# Designing a minibinder against CsgC

The target is the curli assembly protein CsgC from Acidobacteriota, and the sequence used may represent just one domain.

Target sequence: MALALMLILSSGDLMAQRRINFRRGHSSATVSGKIGARGYQEYMLRGRAGQVMSIEITSGNGAVIVNAGTASGRSFSLDMTGGDHMLSIVNTGSRKTSYTLTVSIR

Starting binder, 86 residues: SYRFFRFTKDGAKELTPKEAAEVAKALAKDPKARKELEEKYKKKNAPPAVLQLDPDDPSKPPKLIPLEPGKGGELPEGSILVIPAN

Computed backbone of the complex, before any changes:
Amino acid sequence: MALALMLILSSGDLMAQRRINFRRGHSSATVSGKIGARGYQEYMLRGRAGQVMSIEITSGNGAVIVNAGTASGRSFSLDMTGGDHMLSIVNTGSRKTSYTLTVSIR
Amino acid sequence: SYRFFRFTKDGAKELTPKEAAEVAKALAKDPKARKELEEKYKKKNAPPAVLQLDPDDPSKPPKLIPLEPGKGGELPEGSILVIPAN
Repeated sequence: MALALMLILSSGDLMAQRRINFRRGHSSATVSGKIGARGYQEYMLRGRAGQVMSIEITSGNGAVIVNAGTASGRSFSLDMTGGDHMLSIVNTGSRKTSYTLTVSIR
Repeated sequence: SYRFFRFTKDGAKELTPKEAAEVAKALAKDPKARKELEEKYKKKNAPPAVLQLDPDDPSKPPKLIPLEPGKGGELPEGSILVIPAN
């Protein structure tokens, strides 16, 4: 009991993640934020097999990229599977920058 | 194939072909690190792969740095980001 409770509390703190949701009737979402030098941040979104996800990211320094596991860059598409997909953004520049991430599903 | 970016205090610089070949050669000589990298990029829910080379002994095998999923953070100076080429 006590060990399982401690694991649940620890997992909850470590599993806090930003999630991208699409508005009803929409197949595109845009999120914006700031990210420090050498920083990385993660987003989760849910997909279905047969969908194609397109990713575009822009930033003030032009040096923020997205890693989706099997593909990476500033602009790319990939085939989705069922379940959650993690997008990791990485600031490869020397200064904190703003970014805009756009994800589209078709 | 992979793209490699070395992180410094002034940001990241993609490795030249010569530098990338040296990292790839070191990975080829370290089956544990190579297998970990391959397995990491077979999964769609993995944080970016980051390698640390020993600056005092570059002949030592590179080590994968563990990144905690879902927390975000900052990549260490001197580390090498390894990402798949599209």

The site is a surface of strands and loops. The target's R38 and Y40 offer a positive charge, an aromatic ring and backbone hydrogen bonds. Its M86, S88 and V90 provide partly nonpolar strand surface, while its G69–S72 and T92–S94 loops offer small side chains and accessible backbone.

All structures and binding changes described here are computational predictions, not experimental observations. Each variant adds one mutation to the best design so far and is compared with it.

## A12S

A12S is predicted to leave binding about the same. In the binder's second strand, A12 rests against the target's T92 and shares a backbone hydrogen bond with it. Serine trades these contacts for a side-chain hydrogen bond to the T92 backbone, apparently an even exchange, and alanine stays.

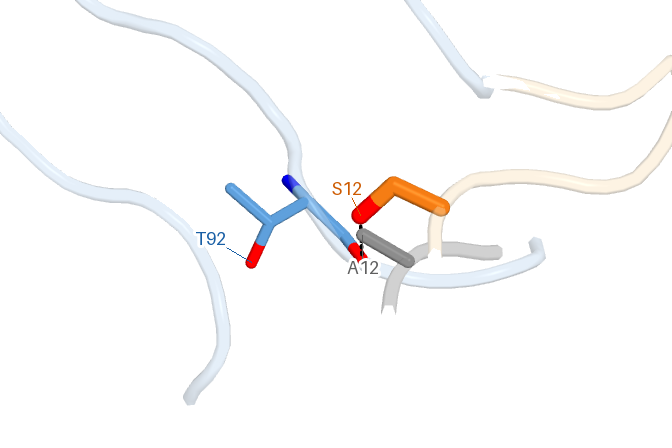
A12S beside the target's T92, with the old side chain gray, the new one orange and target residues blue. In every panel, a dashed line is a polar contact in that particular model; the text goes by what most predictions agree on, which may be fewer bonds.

## P48G

P48G brings no clear predicted change. The binder's loop proline lies against the target's S88, whereas glycine only grazes the target's N67. Binder Y41 also loses contact with target G69. Proline is retained, though its contact seems to contribute little.

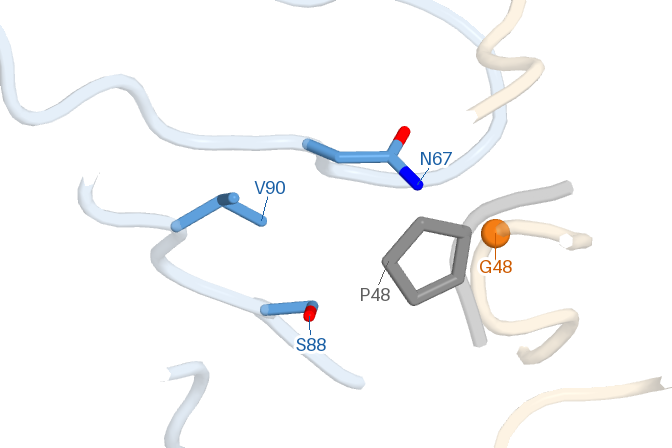
P48G with target residues N67, S88 and V90.

## G72L

G72L is predicted to impair binding and is dropped. The binder's loop residue G72 hydrogen-bonds through its backbone to the target's Y40. The leucine variant cannot be placed reliably, so its contacts are unknown. The loop may need glycine's small size or its access to unusual backbone angles.

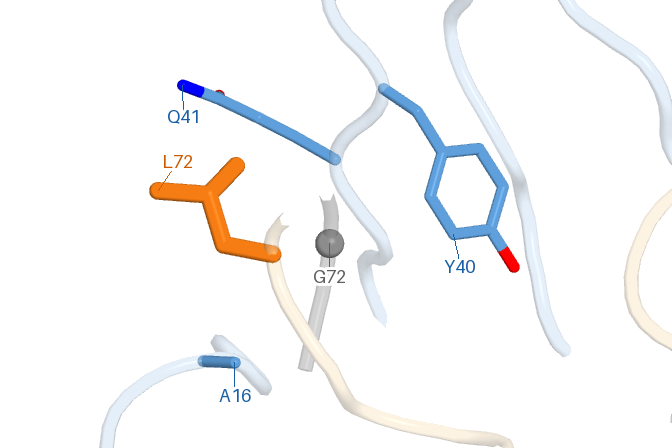
G72L with target residues A16, Y40 and Q41.

## N86S

Predicted binding is essentially unchanged by N86S. The binder's terminal asparagine touches the target's A71 and hydrogen-bonds to the backbone of S72, while the shorter serine merely brushes that loop. Asparagine stays, but contacts at this presumably mobile chain end appear dispensable.

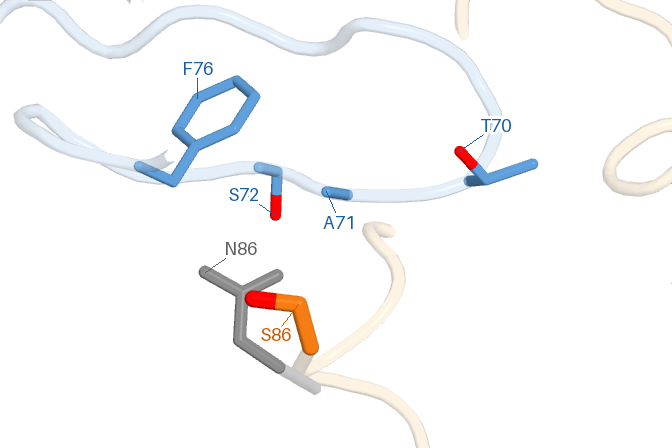
N86S with target residues T70, A71, S72 and F76.

## P48I

P48I gives a large predicted gain. Where the binder's proline meets only the target's S88, isoleucine reaches Y40, S88 and V90. Neighboring binder P47 also meets target M86, although binder F7 and P84 lose links to target T92 and S72, respectively.

A branched hydrophobic side chain probably covers nonpolar surface that proline and glycine both leave exposed, which would explain why those two fare alike. This variant becomes the best design so far.

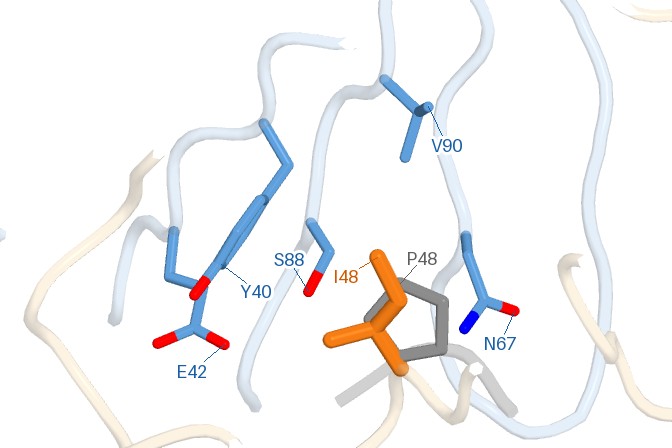
P48I with target residues Y40, E42, N67, S88 and V90.

## P66F

P66F is predicted to improve binding and is carried forward. Neither residue at this position in the binder's fourth strand makes lasting contact with the target.

The differences lie elsewhere. Binder F7 regains target T92, binder Y41 hydrogen-bonds to target N67, and binder K44 meets target G83, while binder P47 and E74 lose packing against target M86 and R38. Phenylalanine may alter how the binder folds or sits, but the contacts do not establish a cause.

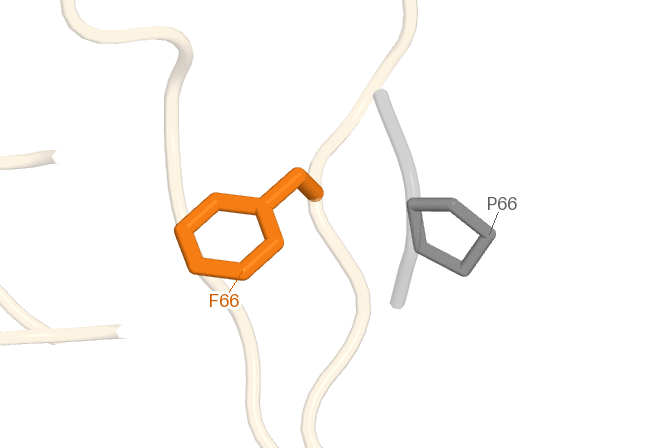
P66F, with the old binder laid onto the new pose and no target residue close enough to draw.

## S59K

S59K has no appreciable predicted effect and is set aside. Neither serine nor lysine in this binder loop engages the target consistently, so the added charge has no evident partner.

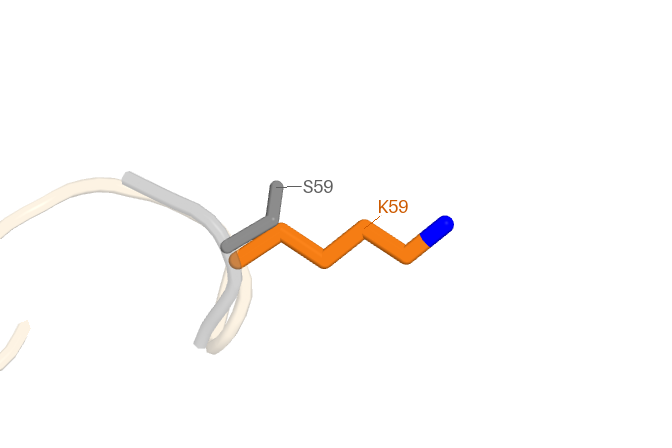
S59K, with the old binder superimposed on the new pose and no target residue in range.

## A12S revisited

Added to P48I/P66F, A12S yields a predicted gain. The binder's alanine again lies against the target's T92 and pairs with its backbone. This time serine preserves the backbone pairing while its hydroxyl also bonds to the T92 backbone.

Supplementing the pairing, where earlier it replaced it, plausibly explains the difference: a mutation's value can depend on the rest of the design. A12S/P48I/P66F is now the best design so far.

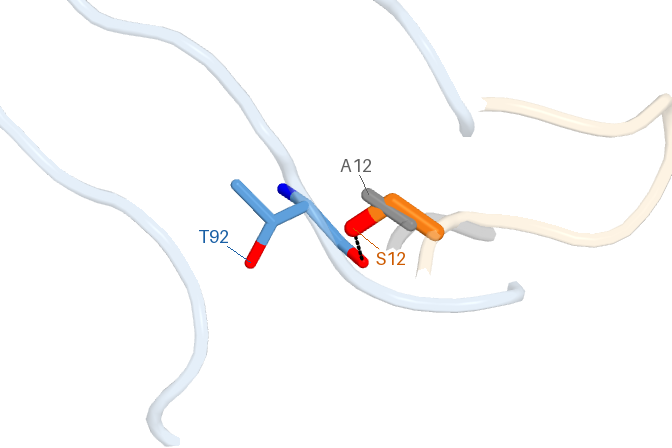
A12S in the P48I/P66F binder, beside the target's T92.

## D10L

D10L makes little predicted difference. Aspartate and leucine in this binder loop both just skim the target's S94, leaving little surface for a hydrophobic group to bury. Binder F5 picks up target T92, but the mutation is not kept.

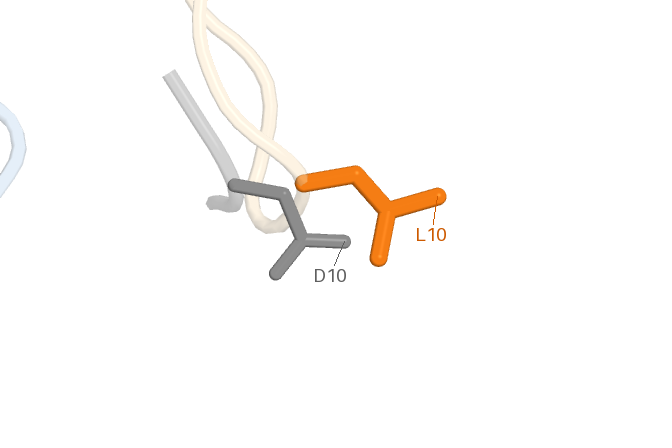
D10L, with no target residue close enough to draw.

## Y41T

A predicted loss follows Y41T. From the binder's second helix, tyrosine hydrogen-bonds to the target's N67, lies against G69 and forms a backbone hydrogen bond with T70. Threonine keeps only a faint contact with G69.

The surroundings also shift: binder K42 and K43 gain backbone bonds to target G69, while binder K44 loses its backbone bond to target M86. Threonine, branched close to the backbone and poorly suited to helices, may disturb this segment's seating. Tyrosine stays.

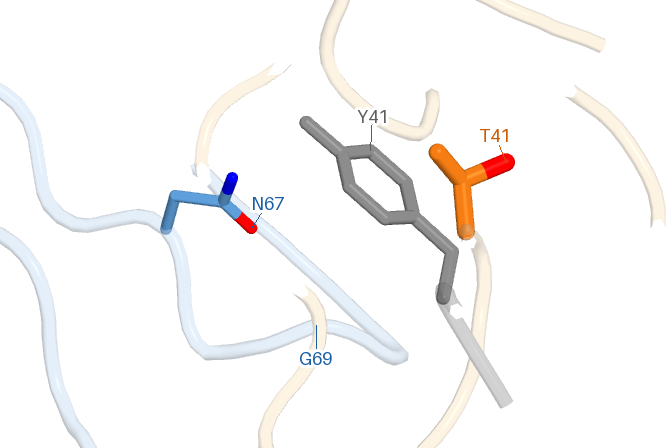
Y41T with target residues N67 and G69.

## N45H

N45H is neutral for predicted binding. The binder's loop asparagine hardly reaches the target's M86, whereas histidine rests against it and hydrogen-bonds to the backbone of target D84. However, binder Y41 loses its bond to target T70, and binder K44 gives up target G82 and D84 for other contacts. These changes may cancel, and histidine is not adopted.

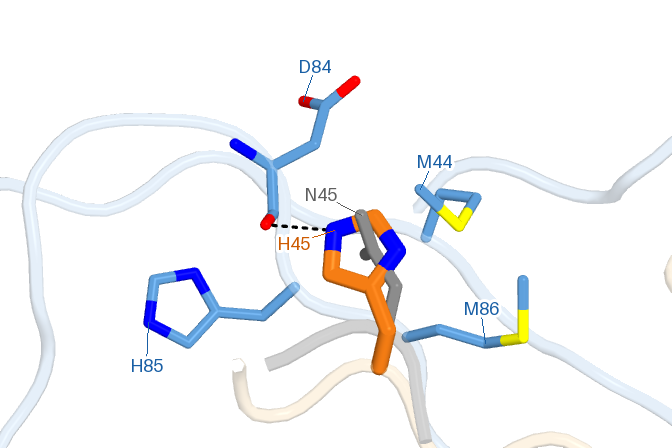
N45H with target residues M44, D84, H85 and M86.

## P84V

With P84V, predicted binding holds roughly level. Proline in the binder's fifth strand lies along the target's G69–S72 loop. Valine's packing narrows to T70, but the backbone hydrogen bond to S72 survives, suggesting that the broader contact is not essential. Proline remains.

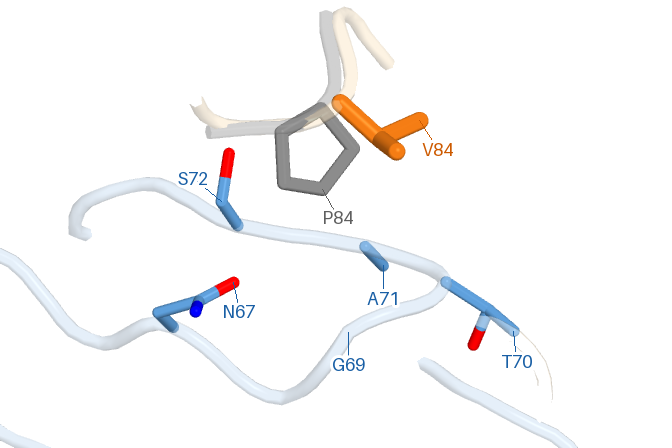
P84V with target residues N67, G69, T70, A71 and S72.

## D10E

D10E produces no clear predicted change and is not kept. The longer acid in this binder loop grazes the target's G93 as well as S94, without engaging either firmly. As with leucine, the position seems too peripheral to matter.

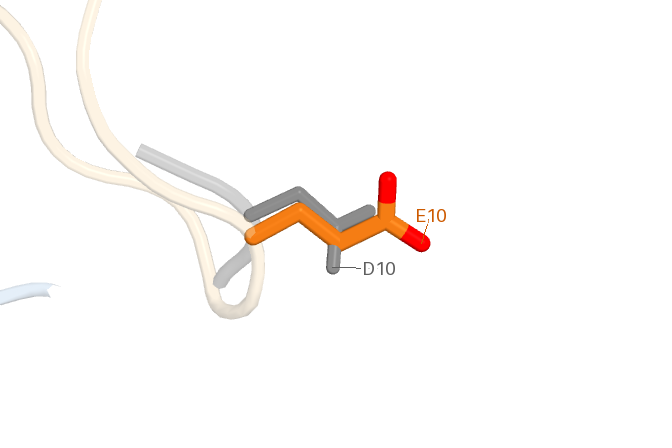
D10E, with no target residue in range.

## P76S

Binding is predicted to stay about the same with P76S. Both residues in this binder loop sit at the fringe of the target's R38. Elsewhere, binder F5 and N86 gain contacts with target T92 and A71, and binder L75 loses target V90. With no evident net benefit, proline stays.

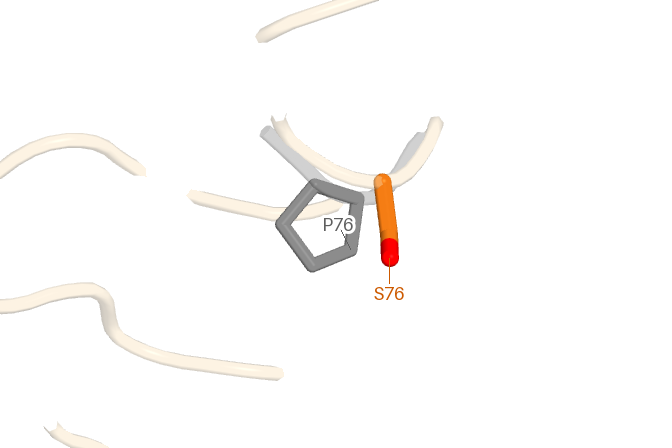
P76S, with no target residue near enough to show.

## Y41N

Y41N leaves predicted binding largely unchanged and is not adopted. In the binder's helix, asparagine loses tyrosine's hydrogen bond to the target's N67 but preserves the G69 packing and the T70 backbone bond.

Since both substitutions lose the N67 bond, that alone is unlikely to explain the threonine result. A close fit against the target's G69 and T70 seems more important than the aromatic ring.

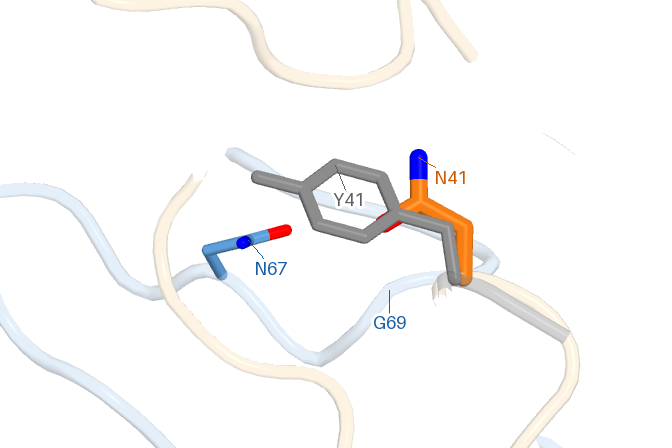
Y41N with target residues N67 and G69.

## F7L

F7L is predicted to impair binding. Phenylalanine in the binder's first strand spans the target's R38 and T92, while leucine reaches only R38. Binder S12 shifts its backbone pairing from target T92 to G93, and binder L75 loses target V90.

Binder F5 moves against T92, apparently without compensating. The broad ring probably both covers this surface and positions the neighboring strand, so phenylalanine is retained.

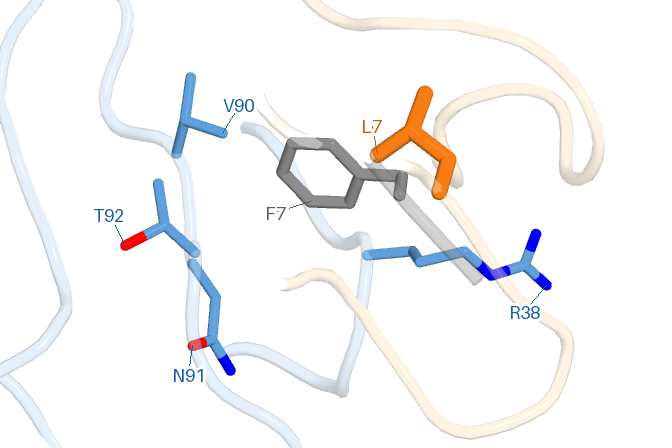
F7L with target residues R38, V90, N91 and T92.

## P69F

P69F brings a predicted loss and is discarded. Proline and phenylalanine in this binder loop both lie against the target's M86, so the contacts do not explain the result. Proline's rigidity may help shape the loop that runs along the target's Y40 and E42.

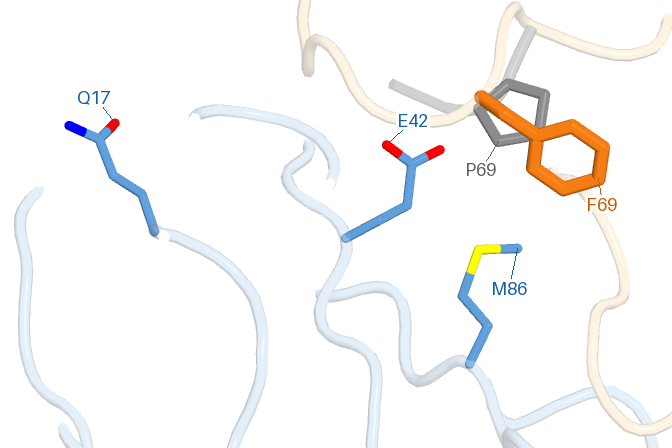
P69F with target residues Q17, E42 and M86.

## K9D

K9D has little effect on predicted binding and is not kept. An acid might be expected to suit the target's R38, but aspartate in this binder loop, like lysine, only brushes it and forms no salt bridge. Binder E74 gains packing against R38 without evident benefit.

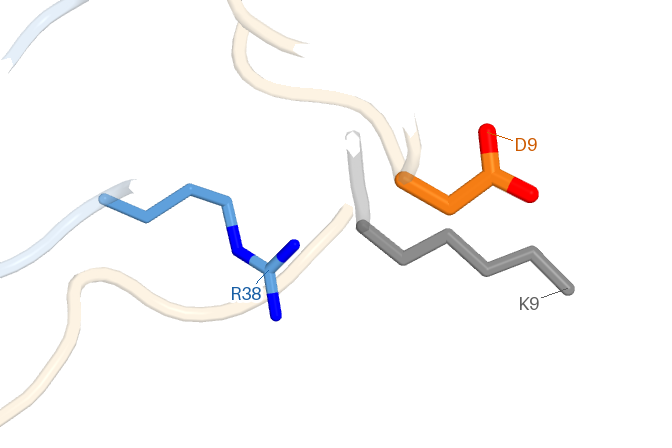
K9D beside the target's R38.

## The resulting design

The best design overall is A12S/P48I/P66F, with a large predicted gain over the start and a confidently modelled interface.

Final sequence: SYRFFRFTKDGSKELTPKEAAEVAKALAKDPKARKELEEKYKKKNAPIAVLQLDPDDPSKPPKLIFLEPGKGGELPEGSILVIPAN

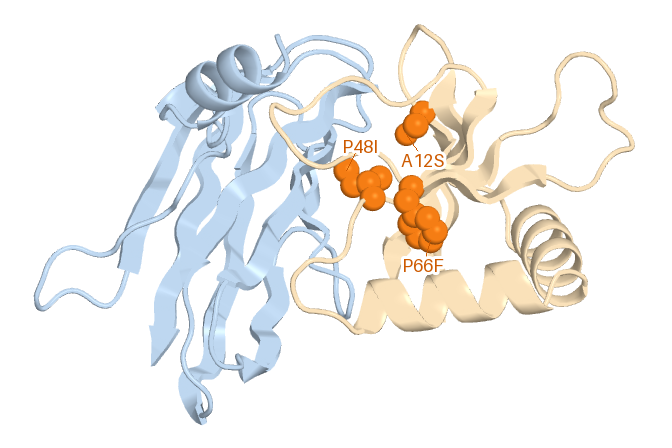
The final complex, with the target pale blue, the binder pale orange and side chains that differ from the start as orange spheres.

## What this target wants from a binder

The predictions favor a branched hydrophobic side chain at binder position 48, against the target's Y40 and S88. They also favor an aromatic ring at position 7, spanning the target's R38 and T92, and serine at position 12 when it can bond to T92 with the backbone pairing intact. Position 41 needs to sit closely against the target's G69 and T70, as tyrosine and asparagine both do. Phenylalanine is favored at position 66, apparently indirectly.

The binder's L67–E77 loop carries much of the modelled interface. Its backbone hydrogen-bonds to the target's R38, Y40 and E42, its leucines cover Y40, and its E74 and E77 form salt bridges with R38, though these side chains are untested by mutation.

The predictions argue against replacing that loop's P69 or G72 with bulky residues, reducing F7 to leucine, or placing threonine at position 41. The changes tried at peripheral binder positions 9, 10, 59, 76 and 86 offer no clear predicted benefit.